The target was an HpcH/HpaI aldolase/citrate lyase domain-containing protein, or a portion of one, with the sequence: MAELRPNLEKRKLNEGKIVSVAMGPITGDLIEIFSQLDFDAIWLEAEHGPVDFADIPDLTRACDVWGKTSIVRVNRVNTGDIYRTLDSGAMGICVPHVNTAAEARAVVDAAKFGPIGHRGMYTSRHGIGVKDYVKKANEETLISIIIEDVEAINNLSEILETDHIDAFFVAPRGPRSKYGSYWRD

The starting binder was a nanobody (VHH) of 125 residues: QVQLVESGGGSVQAGGSLRLSCAASGTTDSIFSMGWFRQAPGKEREGVAALLADLGVAYYADSVKGRFTVSLDNAKNTVYLQMNSLKPEDTALYYCAATQSGIVMRLRPSQFSYWGQGTQVTVSA

A model of the two together, with the target as the first chain:
Amino acid sequence: MAELRPNLEKRKLNEGKIVSVAMGPITGDLIEIFSQLDFDAIWLEAEHGPVDFADIPDLTRACDVWGKTSIVRVNRVNTGDIYRTLDSGAMGICVPHVNTAAEARAVVDAAKFGPIGHRGMYTSRHGIGVKDYVKKANEETLISIIIEDVEAINNLSEILETDHIDAFFVAPRGPRSKYGSYWRD
Amino acid sequence: QVQLVESGGGSVQAGGSLRLSCAASGTTDSIFSMGWFRQAPGKEREGVAALLADLGVAYYADSVKGRFTVSLDNAKNTVYLQMNSLKPEDTALYYCAATQSGIVMRLRPSQFSYWGQGTQVTVSA
């Protein structure tokens, strides 16, 4: 009986600890080289970088071999992009351009199995040989979202109260930001 | 390099109101969020409310929604917690907290880098 790989980044966050994320690797070889450094997770860039679905199984295997949590930033709020990424072996996802509570719930719905969401069951790479995979996966899958569009301002309170999201990346804006607004009009 | 000083705690009967204040000093231009946490004897510190300073957006724990309001006075770099319809279970040491990080983790203490010493709130039955 295989054990589900724990999401060490999510567990550290739940314990109130600082986690470190390495960005930049786009090949298994680079992941191996970067894994000589002392960090917790590897960011795989599929929104603004070359990572595609065909790459994810091999990249996440490289992360798994070296005990690093894989986090994939997907392109948008899209059910297919989310569950395909997770089924391919990502331990977490980051979804950009979330503007409403309904969109935030849609991310959860796509990323989590019942009873939390409606992610469909198929031969997910991390689930092979794992008893009770559906329940265990719901506890380990890390969900993060980015709130970066001006459109989201009036919805932000409701977005932030959405259950089952581990982290909300809220873009700085207005007079308290030294670098101006990162919010897209 | 942010310092936080709470005030306004005290004793009140159930159904009453209190207003807590938290004055921020130091590099306050870099503050992204300020919030309030509380810790009752024998319990873990729990999140109460937070405000995203530049955006003016607040969010609350379920146990206090509709009763508590967080607000910010930018001119004084002071965040307030207006506590109405107080209940004995609101009795706790209340902490002000601040962070420069744009990461929100649903009122978890790990989200916040700077902490005040706390102000006691006691609600009598």
């Amino acid at each position: 009986m295989a054990e589900l790989r724990p999401n060490l980044e999510k567990r550290k966050l739940n314990e109130g600890k600082i986690v470190s994320v390495a960005m930049g690797p786009i090949t298994g070889d680079l992941i191996e080289i970067f894994s000589q450094l002392d960090f917790d997770a590897i960011w795989l860039e599929a929104e603004h970088g070359p990572v595609d679905f065909a790459d994810i199984p091999d990249l996440t295997r490289a992360c798994d071999v070296w005990g690093k949590t894989s986090i994939v930033r997907v392109n948008r709020v899209n059910t297919g992009d989310i569950y395909r990424t997770l089924d391919s072996g990502a331990m977490g996802i980051c979804v950009p351009h979330v503007n409403t509570a309904a969109e935030a719930r849609a991310v959860v719905d796509a990323a989590k199995f019942g009873p939390i969401g409606h992610r469909g069951m198929y031969t997910s790479r991390h689930g092979i040989g794992v008893k009770d995979y559906v329940k265990k996966a719901n506890e380990e899958t890390l969900i993060s979202i980015i709130i970066e569009d001006v459109e989201a301002i009036n919805n932000l309170s409701e977005i932030l109260e959405t259950d089952h999201i581990d982290a909300f990346f809220v873009a700085p804006r207005g007079p308290r930001s030294k670098y101006g607004s990162y919010w897209r009009d | 390099q942010v310092q936080l000083v709470e005030s306004g705690g005290g004793s009140v009967q159930a159904g009453g109101s209190l207003r807590l204040s938290c004055a921020a000093s130091g590099t306050t231009d870099s503050i992204f969020s300020m919030g309030w946490f509380r810790q009752a004897p024998g319990k873990e510190r729990e999140g109460v409310a937070a405000l995203l300073a530049d955006l003016g957006v607040a969010y609350y724990a379920d146990s206090v929604k509709g009763r508590f309001t967080v607000s910010l006075d930018n001119a004084k770099n002071t965040v307030y917690l207006q506590m109405n319809s107080l209940k004995p279970e609101d009795t706790a040491l209340y902490y002000c907290a601040a962070t420069q990080s744009g990461i929100v983790m649903r009122l978890r203490p790990s989200q916040f880098s700077y902490w005040g010493q706390g102000t006691q709130v006691t609600v009598s039955a």

Residues are numbered sequentially along each chain, not by an antibody scheme. All structures and mutational effects came from computation, and none was measured in an experiment.

The site centred on a target strand running from Ala167 to Val170. The binder's CDR3 lay along it, with Gly102 and Val104 making backbone hydrogen bonds to target Val170 and Phe168. CDR2 covered a neighbouring target helix bearing Leu156, Ser157 and Leu160, while the far end of CDR3 reached target Asn14 and Gly16. Each mutant was compared with the template, meaning the best design so far, which at first was the starting nanobody.

The first mutant, with tyrosine in place of Phe32 and phenylalanine in place of Asp54, was predicted to lose much of its affinity. In CDR1, Phe32 had rested on target Val170, while Asp54 in CDR2 had only grazed the target loop from Arg173 to Pro175. The mutant could not be placed reliably on the target, so no new contacts explained the loss, and the template was kept.

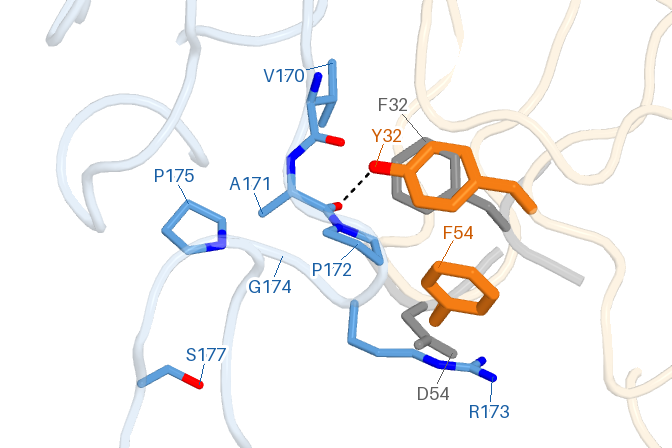
Tyrosine in place of Phe32 and phenylalanine in place of Asp54 near target Val170 to Pro175, with old side chains gray, new ones orange and target residues blue. In every panel, a dashed line is a polar contact in that particular model; some don't hold up in repeat predictions, and the text doesn't count them.

Glutamate in place of Asp54 with lysine in place of Arg106 gave better predicted binding than the template. Glu54, one methylene longer than aspartate, reached target Arg176. In CDR3, Lys106 preserved the arginine's salt bridge to target Asp163, its packing on Phe168 and its hydrogen bond to the Thr162 backbone, and added a bond to the backbone of Leu160. Binder Leu55 also gained contact with target Ile153. Either mutation could have supplied the benefit, and both entered the template.

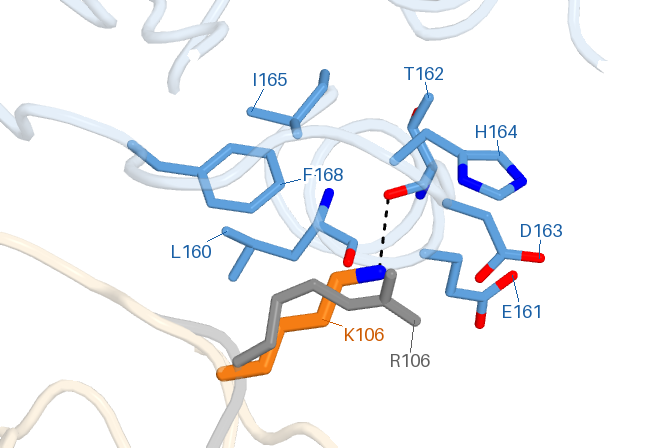
Lysine in place of Arg106, beside target Leu160, Thr162, Asp163 and Phe168.

With isoleucine in place of Val104 and threonine in place of Lys106, modelled binding moved sharply downward. Val104 had sat against target Leu160 and Phe168, next to the backbone groups held by Lys106. No dependable pose emerged. Isoleucine may have crowded the strand pairing, and threonine was probably too short to reach the lysine's partners, but the two effects could not be separated.

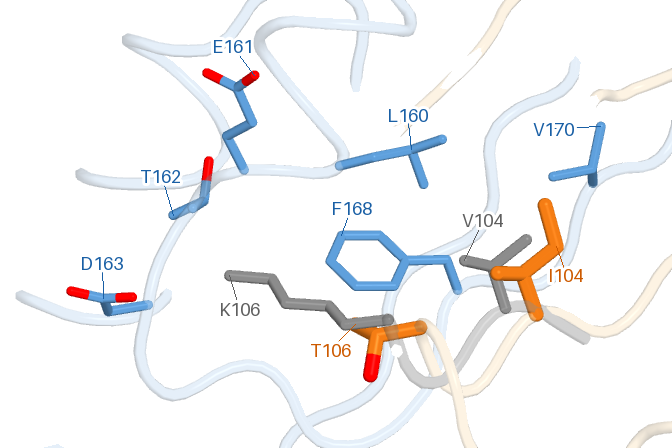
Isoleucine in place of Val104 and threonine in place of Lys106, near target Leu160, Asp163 and Phe168.

Given glutamate in place of Gln100, the nanobody was expected to bind about as tightly as the template. Neither side chain at this CDR3 position made lasting contact with the target, which probably explained why the added charge mattered so little. Gln100 was retained.

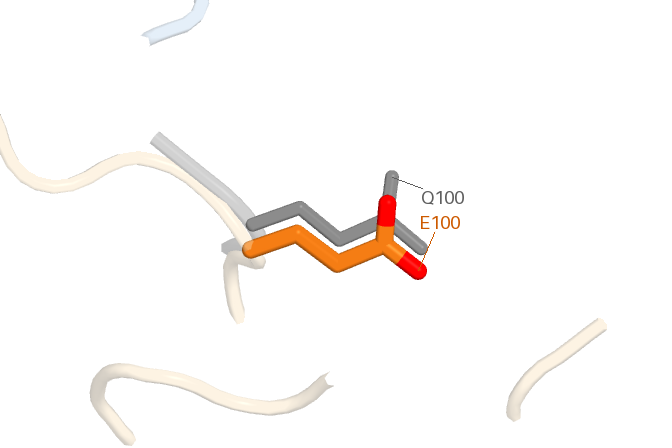
Glutamate in place of Gln100, with no target residue near enough to be drawn.

Tyrosine in place of Glu54 and leucine in place of Val57 caused predicted binding to deteriorate greatly. Glu54 had lain against target Arg176, and Val57 against Leu156 and Ser157 of the target helix. Both replacements added bulk to CDR2, but without a trustworthy model of the complex, crowding remained only a guess. Neither was kept.

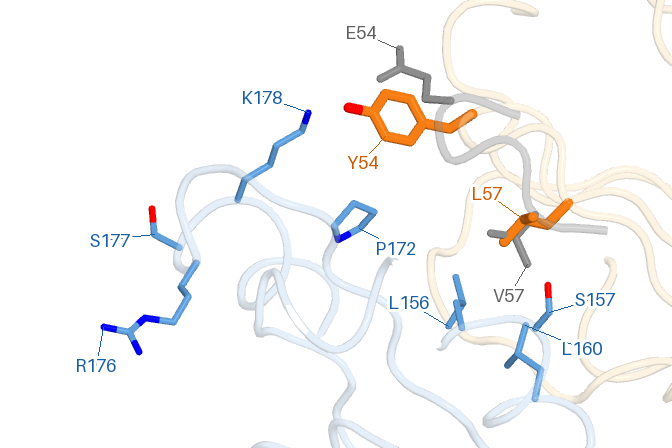
Tyrosine in place of Glu54 and leucine in place of Val57, near target Leu156, Ser157 and Arg176.

The next mutant had phenylalanine in place of Leu55 and asparagine in place of Gly102, and it was computed to be a tighter binder than the template. Leu55 had touched target Ile153, whereas the aromatic ring spread across Leu156, Val170, Arg173 and Trp183. Asn102 preserved the glycine's backbone pairing with target Val170, added a further hydrogen bond to that backbone, and packed against Val170 and Pro172.

Nearby, binder Leu52 gained contact with target Leu160 as binder Tyr59 lost it, and Glu54 formed a hydrogen bond to the backbone of target Arg173. Both mutations appeared to fill space around target Val170, and they were carried forward together.

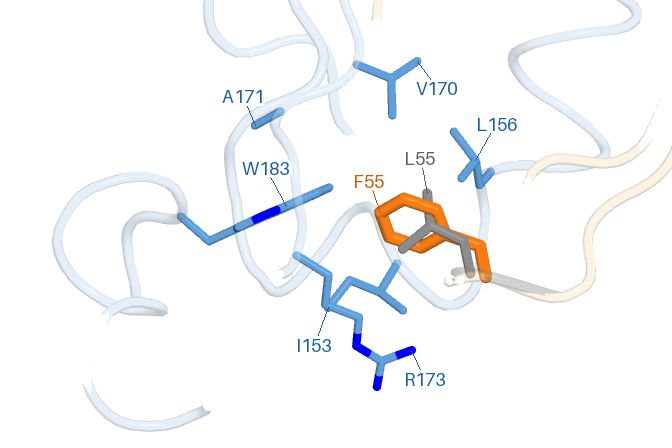
Phenylalanine in place of Leu55, among target Ile153, Leu156, Val170, Arg173 and Trp183.

A mutant with glycine in place of Leu52 and leucine in place of Val104 was predicted to suffer a large loss of affinity. Both original residues had leaned on target Leu160, with Leu52 also meeting Leu156 and Val104 meeting Phe168. The mutant found no convincing position on the target. Removing one side chain and enlarging the other may have spoiled the fit over this hydrophobic patch, and the template stood.

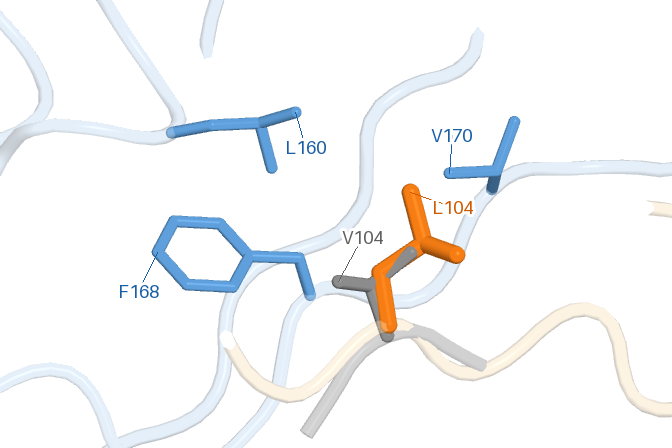
Leucine in place of Val104, beside target Leu160, Phe168 and Val170.

Glycine in place of Leu107 came out better than the template in predicted binding. Neither residue held a steady contact with the target, although the adjacent Lys106 now packed against target Leu160. Glycine permits backbone angles that other residues disfavor and may have let CDR3 settle more closely, but the contacts alone explained little. Gly107 joined the template.

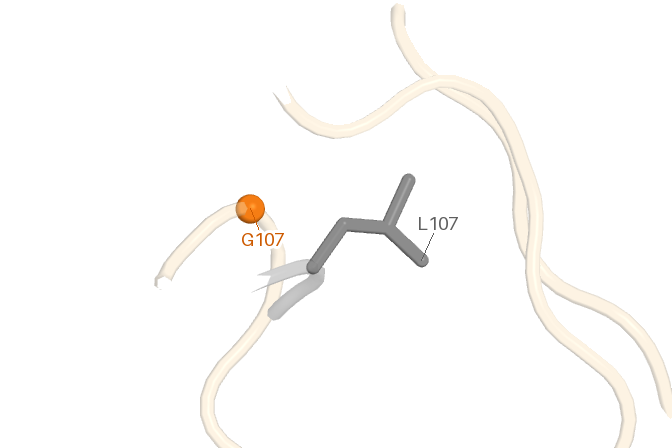
Glycine in place of Leu107, with no target residue within drawing distance.

After threonine was put in place of Val57 and aspartate in place of Ile103, modelled binding fell steeply. Thr57 still met target Leu156 and Ser157, and Asp103 still met target Phe169, but polar groups now lay against largely nonpolar surfaces. Shielding them from water, especially the carboxylate, was probably costly. Binder Met105 also lost contact with target Leu13, and Lys106 lost its bond to the backbone of target Thr162. The pair was discarded.

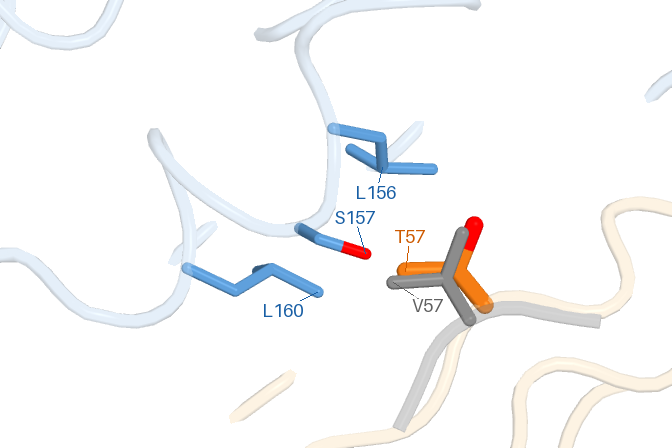
Threonine in place of Val57, against target Leu156, Ser157 and Leu160.

With tyrosine in place of Phe32 and phenylalanine in place of Val104, the nanobody was expected to bind far more loosely. The contacts gave little warning of this. Tyr32 kept the packing on target Val170 and Pro172 and added a hydrogen bond to the Val170 backbone, while Phe104 kept the valine's partners. Binder Ser110 gained contact with target Lys17, and Lys106 ceased to pack on target Leu160. Strain from the larger side chains was one possible cause, and neither was adopted.

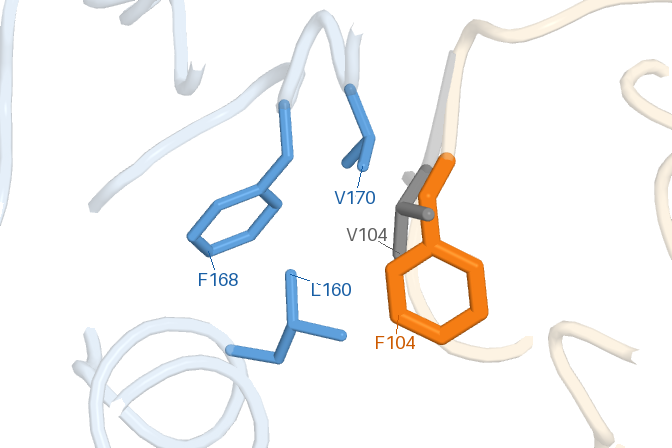
Phenylalanine in place of Val104, beside target Leu160, Phe168 and Val170.

Serine in place of Phe55 and valine in place of Asn102 weakened predicted binding. The ring had covered target Leu156, Val170 and Arg173, whereas serine merely brushed Leu156. Val102 maintained the backbone pairing and the contact with target Pro172, but lacked the asparagine's extra hydrogen bond and packing at Val170. A new bond from binder Arg108 to the backbone of target Asp166 apparently did not compensate, and the template was unchanged.

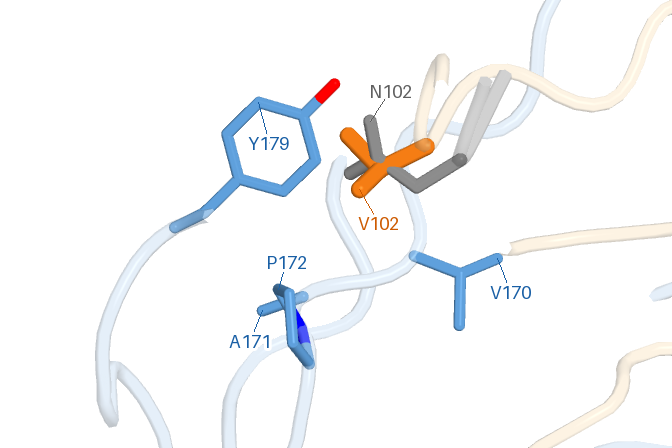
Valine in place of Asn102, near target Val170, Ala171 and Pro172.

Tyrosine in place of Lys106 was evaluated alone, and the result was a much looser binder in the model. In this template the lysine bonded to the backbones of target Leu160 and Thr162 and lay against Leu160 and Phe168. Tyrosine sustained no contact at all. A flexible chain ending in a positive charge seemed to suit these backbone carbonyls in a way that a rigid ring did not, and Lys106 stayed.

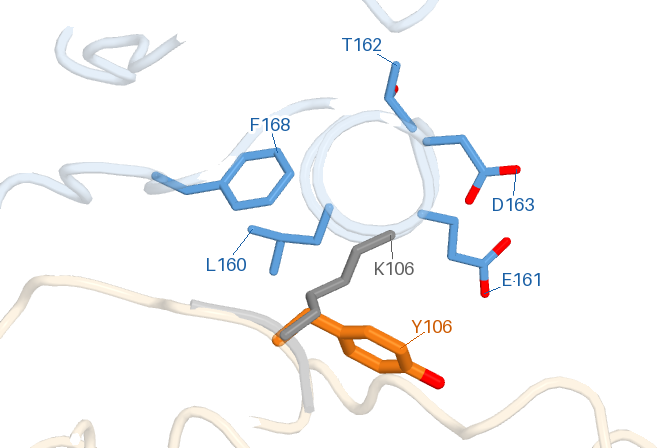
Tyrosine in place of Lys106, near target Leu160, Thr162, Asp163 and Phe168.

The mutant with serine in place of Asp29 was predicted to keep roughly the affinity of the template. This CDR1 position had no persistent target partner before or after, so removing its charge apparently cost nothing and gained nothing. Asp29 remained.

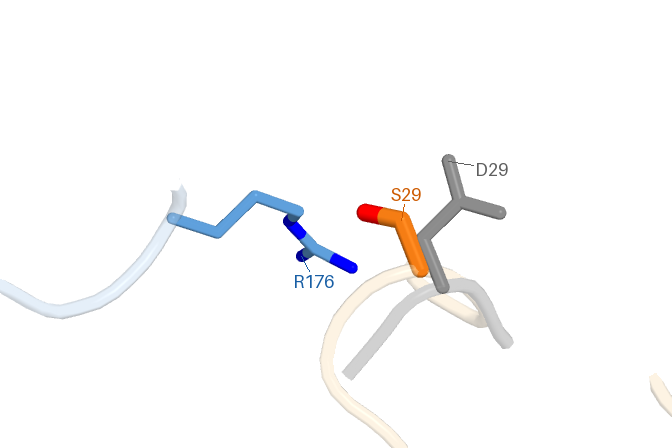
Serine in place of Asp29, shown with target Arg176.

Valine in place of Phe55 gave worse computed binding than the template. The smaller residue touched target Ile153 instead of Leu156, Val170 and Arg173, and the nanobody shifted on the target. Binder Leu52 came away from target Leu160 and Val170, and Glu54 lost its bond to the backbone of target Arg173. This single mutation suggested that hydrophobicity alone was insufficient and that the ring's breadth helped seat CDR2. Phe55 was retained.

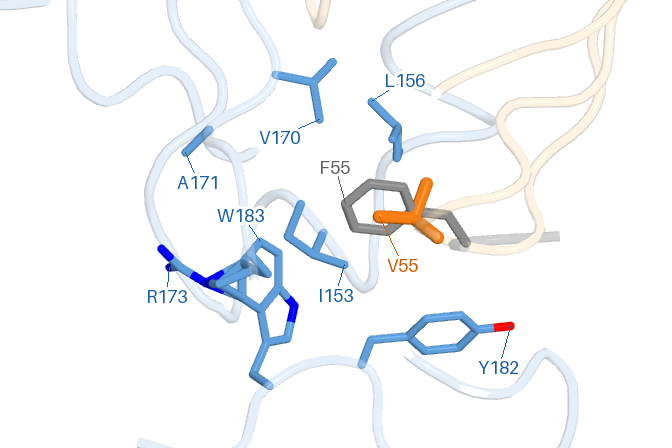
Valine in place of Phe55, among target Ile153, Leu156, Val170 and Arg173.

With methionine in place of Tyr59 and tryptophan in place of Ser110, modelled binding dropped far below that of the template. Locally, both residues gained contact. Met59 packed on target Leu160, which tyrosine had only skimmed, and Trp110 reached target Leu13 as well as Gly16. However, binder Leu52 lost target Leu160 and Val170, and Val104 lost its packing on target Phe168. Gains at the rim seemed to have come at the expense of the centre, and the pair was set aside.

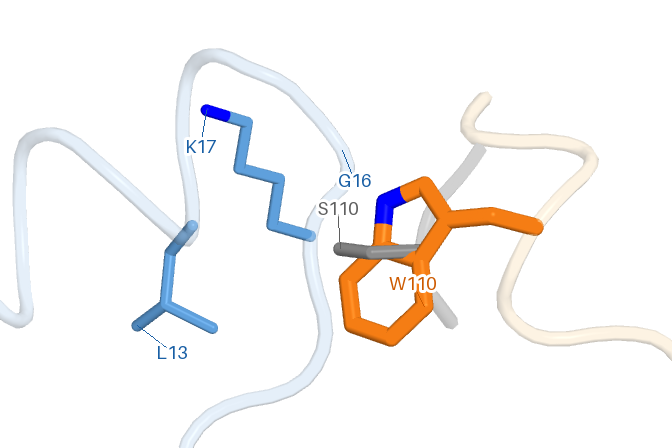
Tryptophan in place of Ser110, beside target Leu13, Gly16 and Lys17.

Carrying leucine in place of Lys106, the nanobody was expected to bind much more weakly, and its pose was uncertain. Leucine offered a hydrocarbon surface like the lysine's stem, but its side chain could not donate hydrogen bonds to target Leu160 and Thr162. Together with the tyrosine mutant, this implied that the charged tip mattered, and the template kept its lysine.

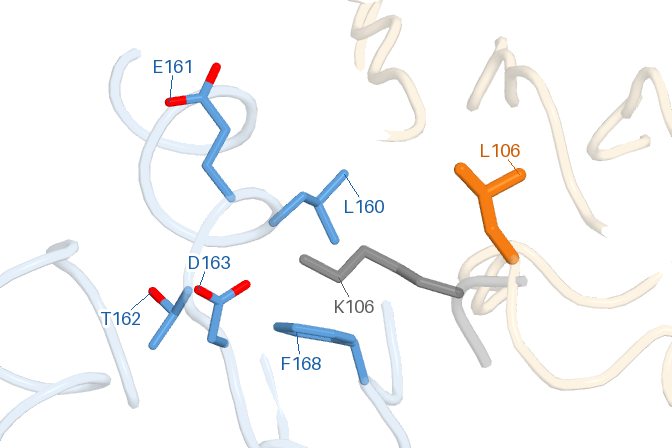
Leucine in place of Lys106, laid onto the template's pose near target Leu160, Thr162, Asp163 and Phe168.

With alanine in place of Glu54 and methionine in place of Arg108, predicted binding held about steady. Glu54 had packed on target Pro172 and Arg173 and bonded to the backbones of Arg173 and Gly174, whereas alanine only touched Arg173. Arg108 had contacted target Leu13, hydrogen-bonded to Asn14 and formed a salt bridge with Asp166, whereas methionine simply rested on Asn14. These polar interactions may have contributed little because water competed for them. The template was not replaced.

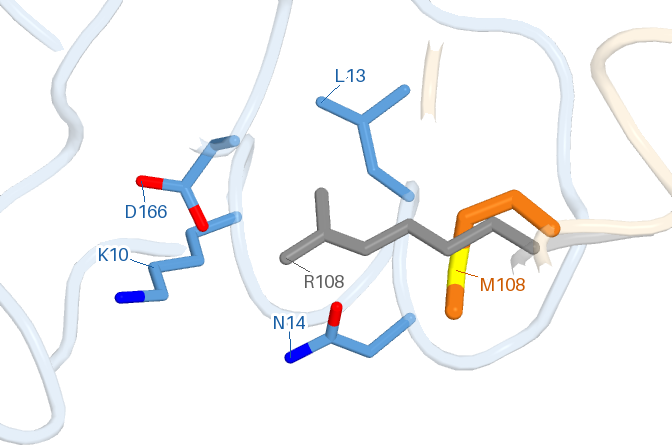
Methionine in place of Arg108, near target Leu13, Asn14 and Asp166.

The best design overall therefore had glutamate in place of Asp54, phenylalanine in place of Leu55, asparagine in place of Gly102, lysine in place of Arg106 and glycine in place of Leu107. It was predicted to bind far better than the starting nanobody, and its interface was modelled with confidence.

Its sequence was: QVQLVESGGGSVQAGGSLRLSCAASGTTDSIFSMGWFRQAPGKEREGVAALLAEFGVAYYADSVKGRFTVSLDNAKNTVYLQMNSLKPEDTALYYCAATQSNIVMKGRPSQFSYWGQGTQVTVSA

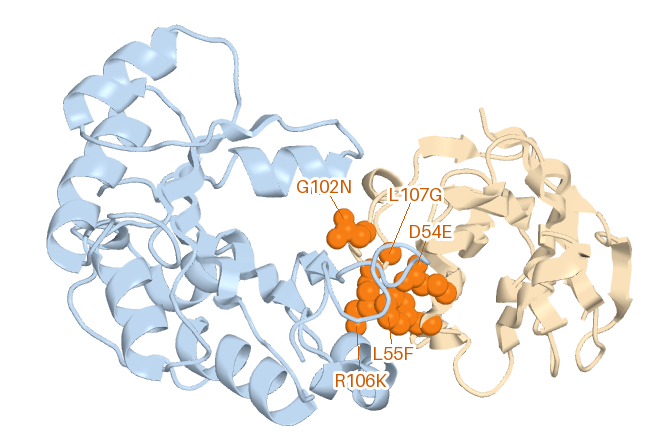
The whole final complex, with the target pale blue, the binder pale orange and the side chains that differ from the start as orange spheres.

The predictions favored a binder that paired its CDR3 backbone with target Phe168 and Val170 and covered the adjoining hydrophobic surface, including Leu156, Leu160 and Phe169. Binder Phe32, Leu52, Val57, Ile103 and Val104 supplied that cover. Every mutant that altered their size or polarity fared much worse, although these positions were changed only in double mutants. Binder position 55 did best with a broad aromatic ring, and position 106 with a long, positively charged donor able to reach the target backbone at Leu160 and Thr162. Glycine helped at binder position 107, and asparagine fitted at 102, though its contribution was never isolated.

By the same predictions, the changes to avoid were small residues at binder position 55, uncharged replacements at 106, extra bulk at 104, polar groups against the hydrophobic patch, and rim contacts that displaced central packing. The charge changes tried at binder positions 29 and 100, and at 54 and 108 together, made little predicted difference.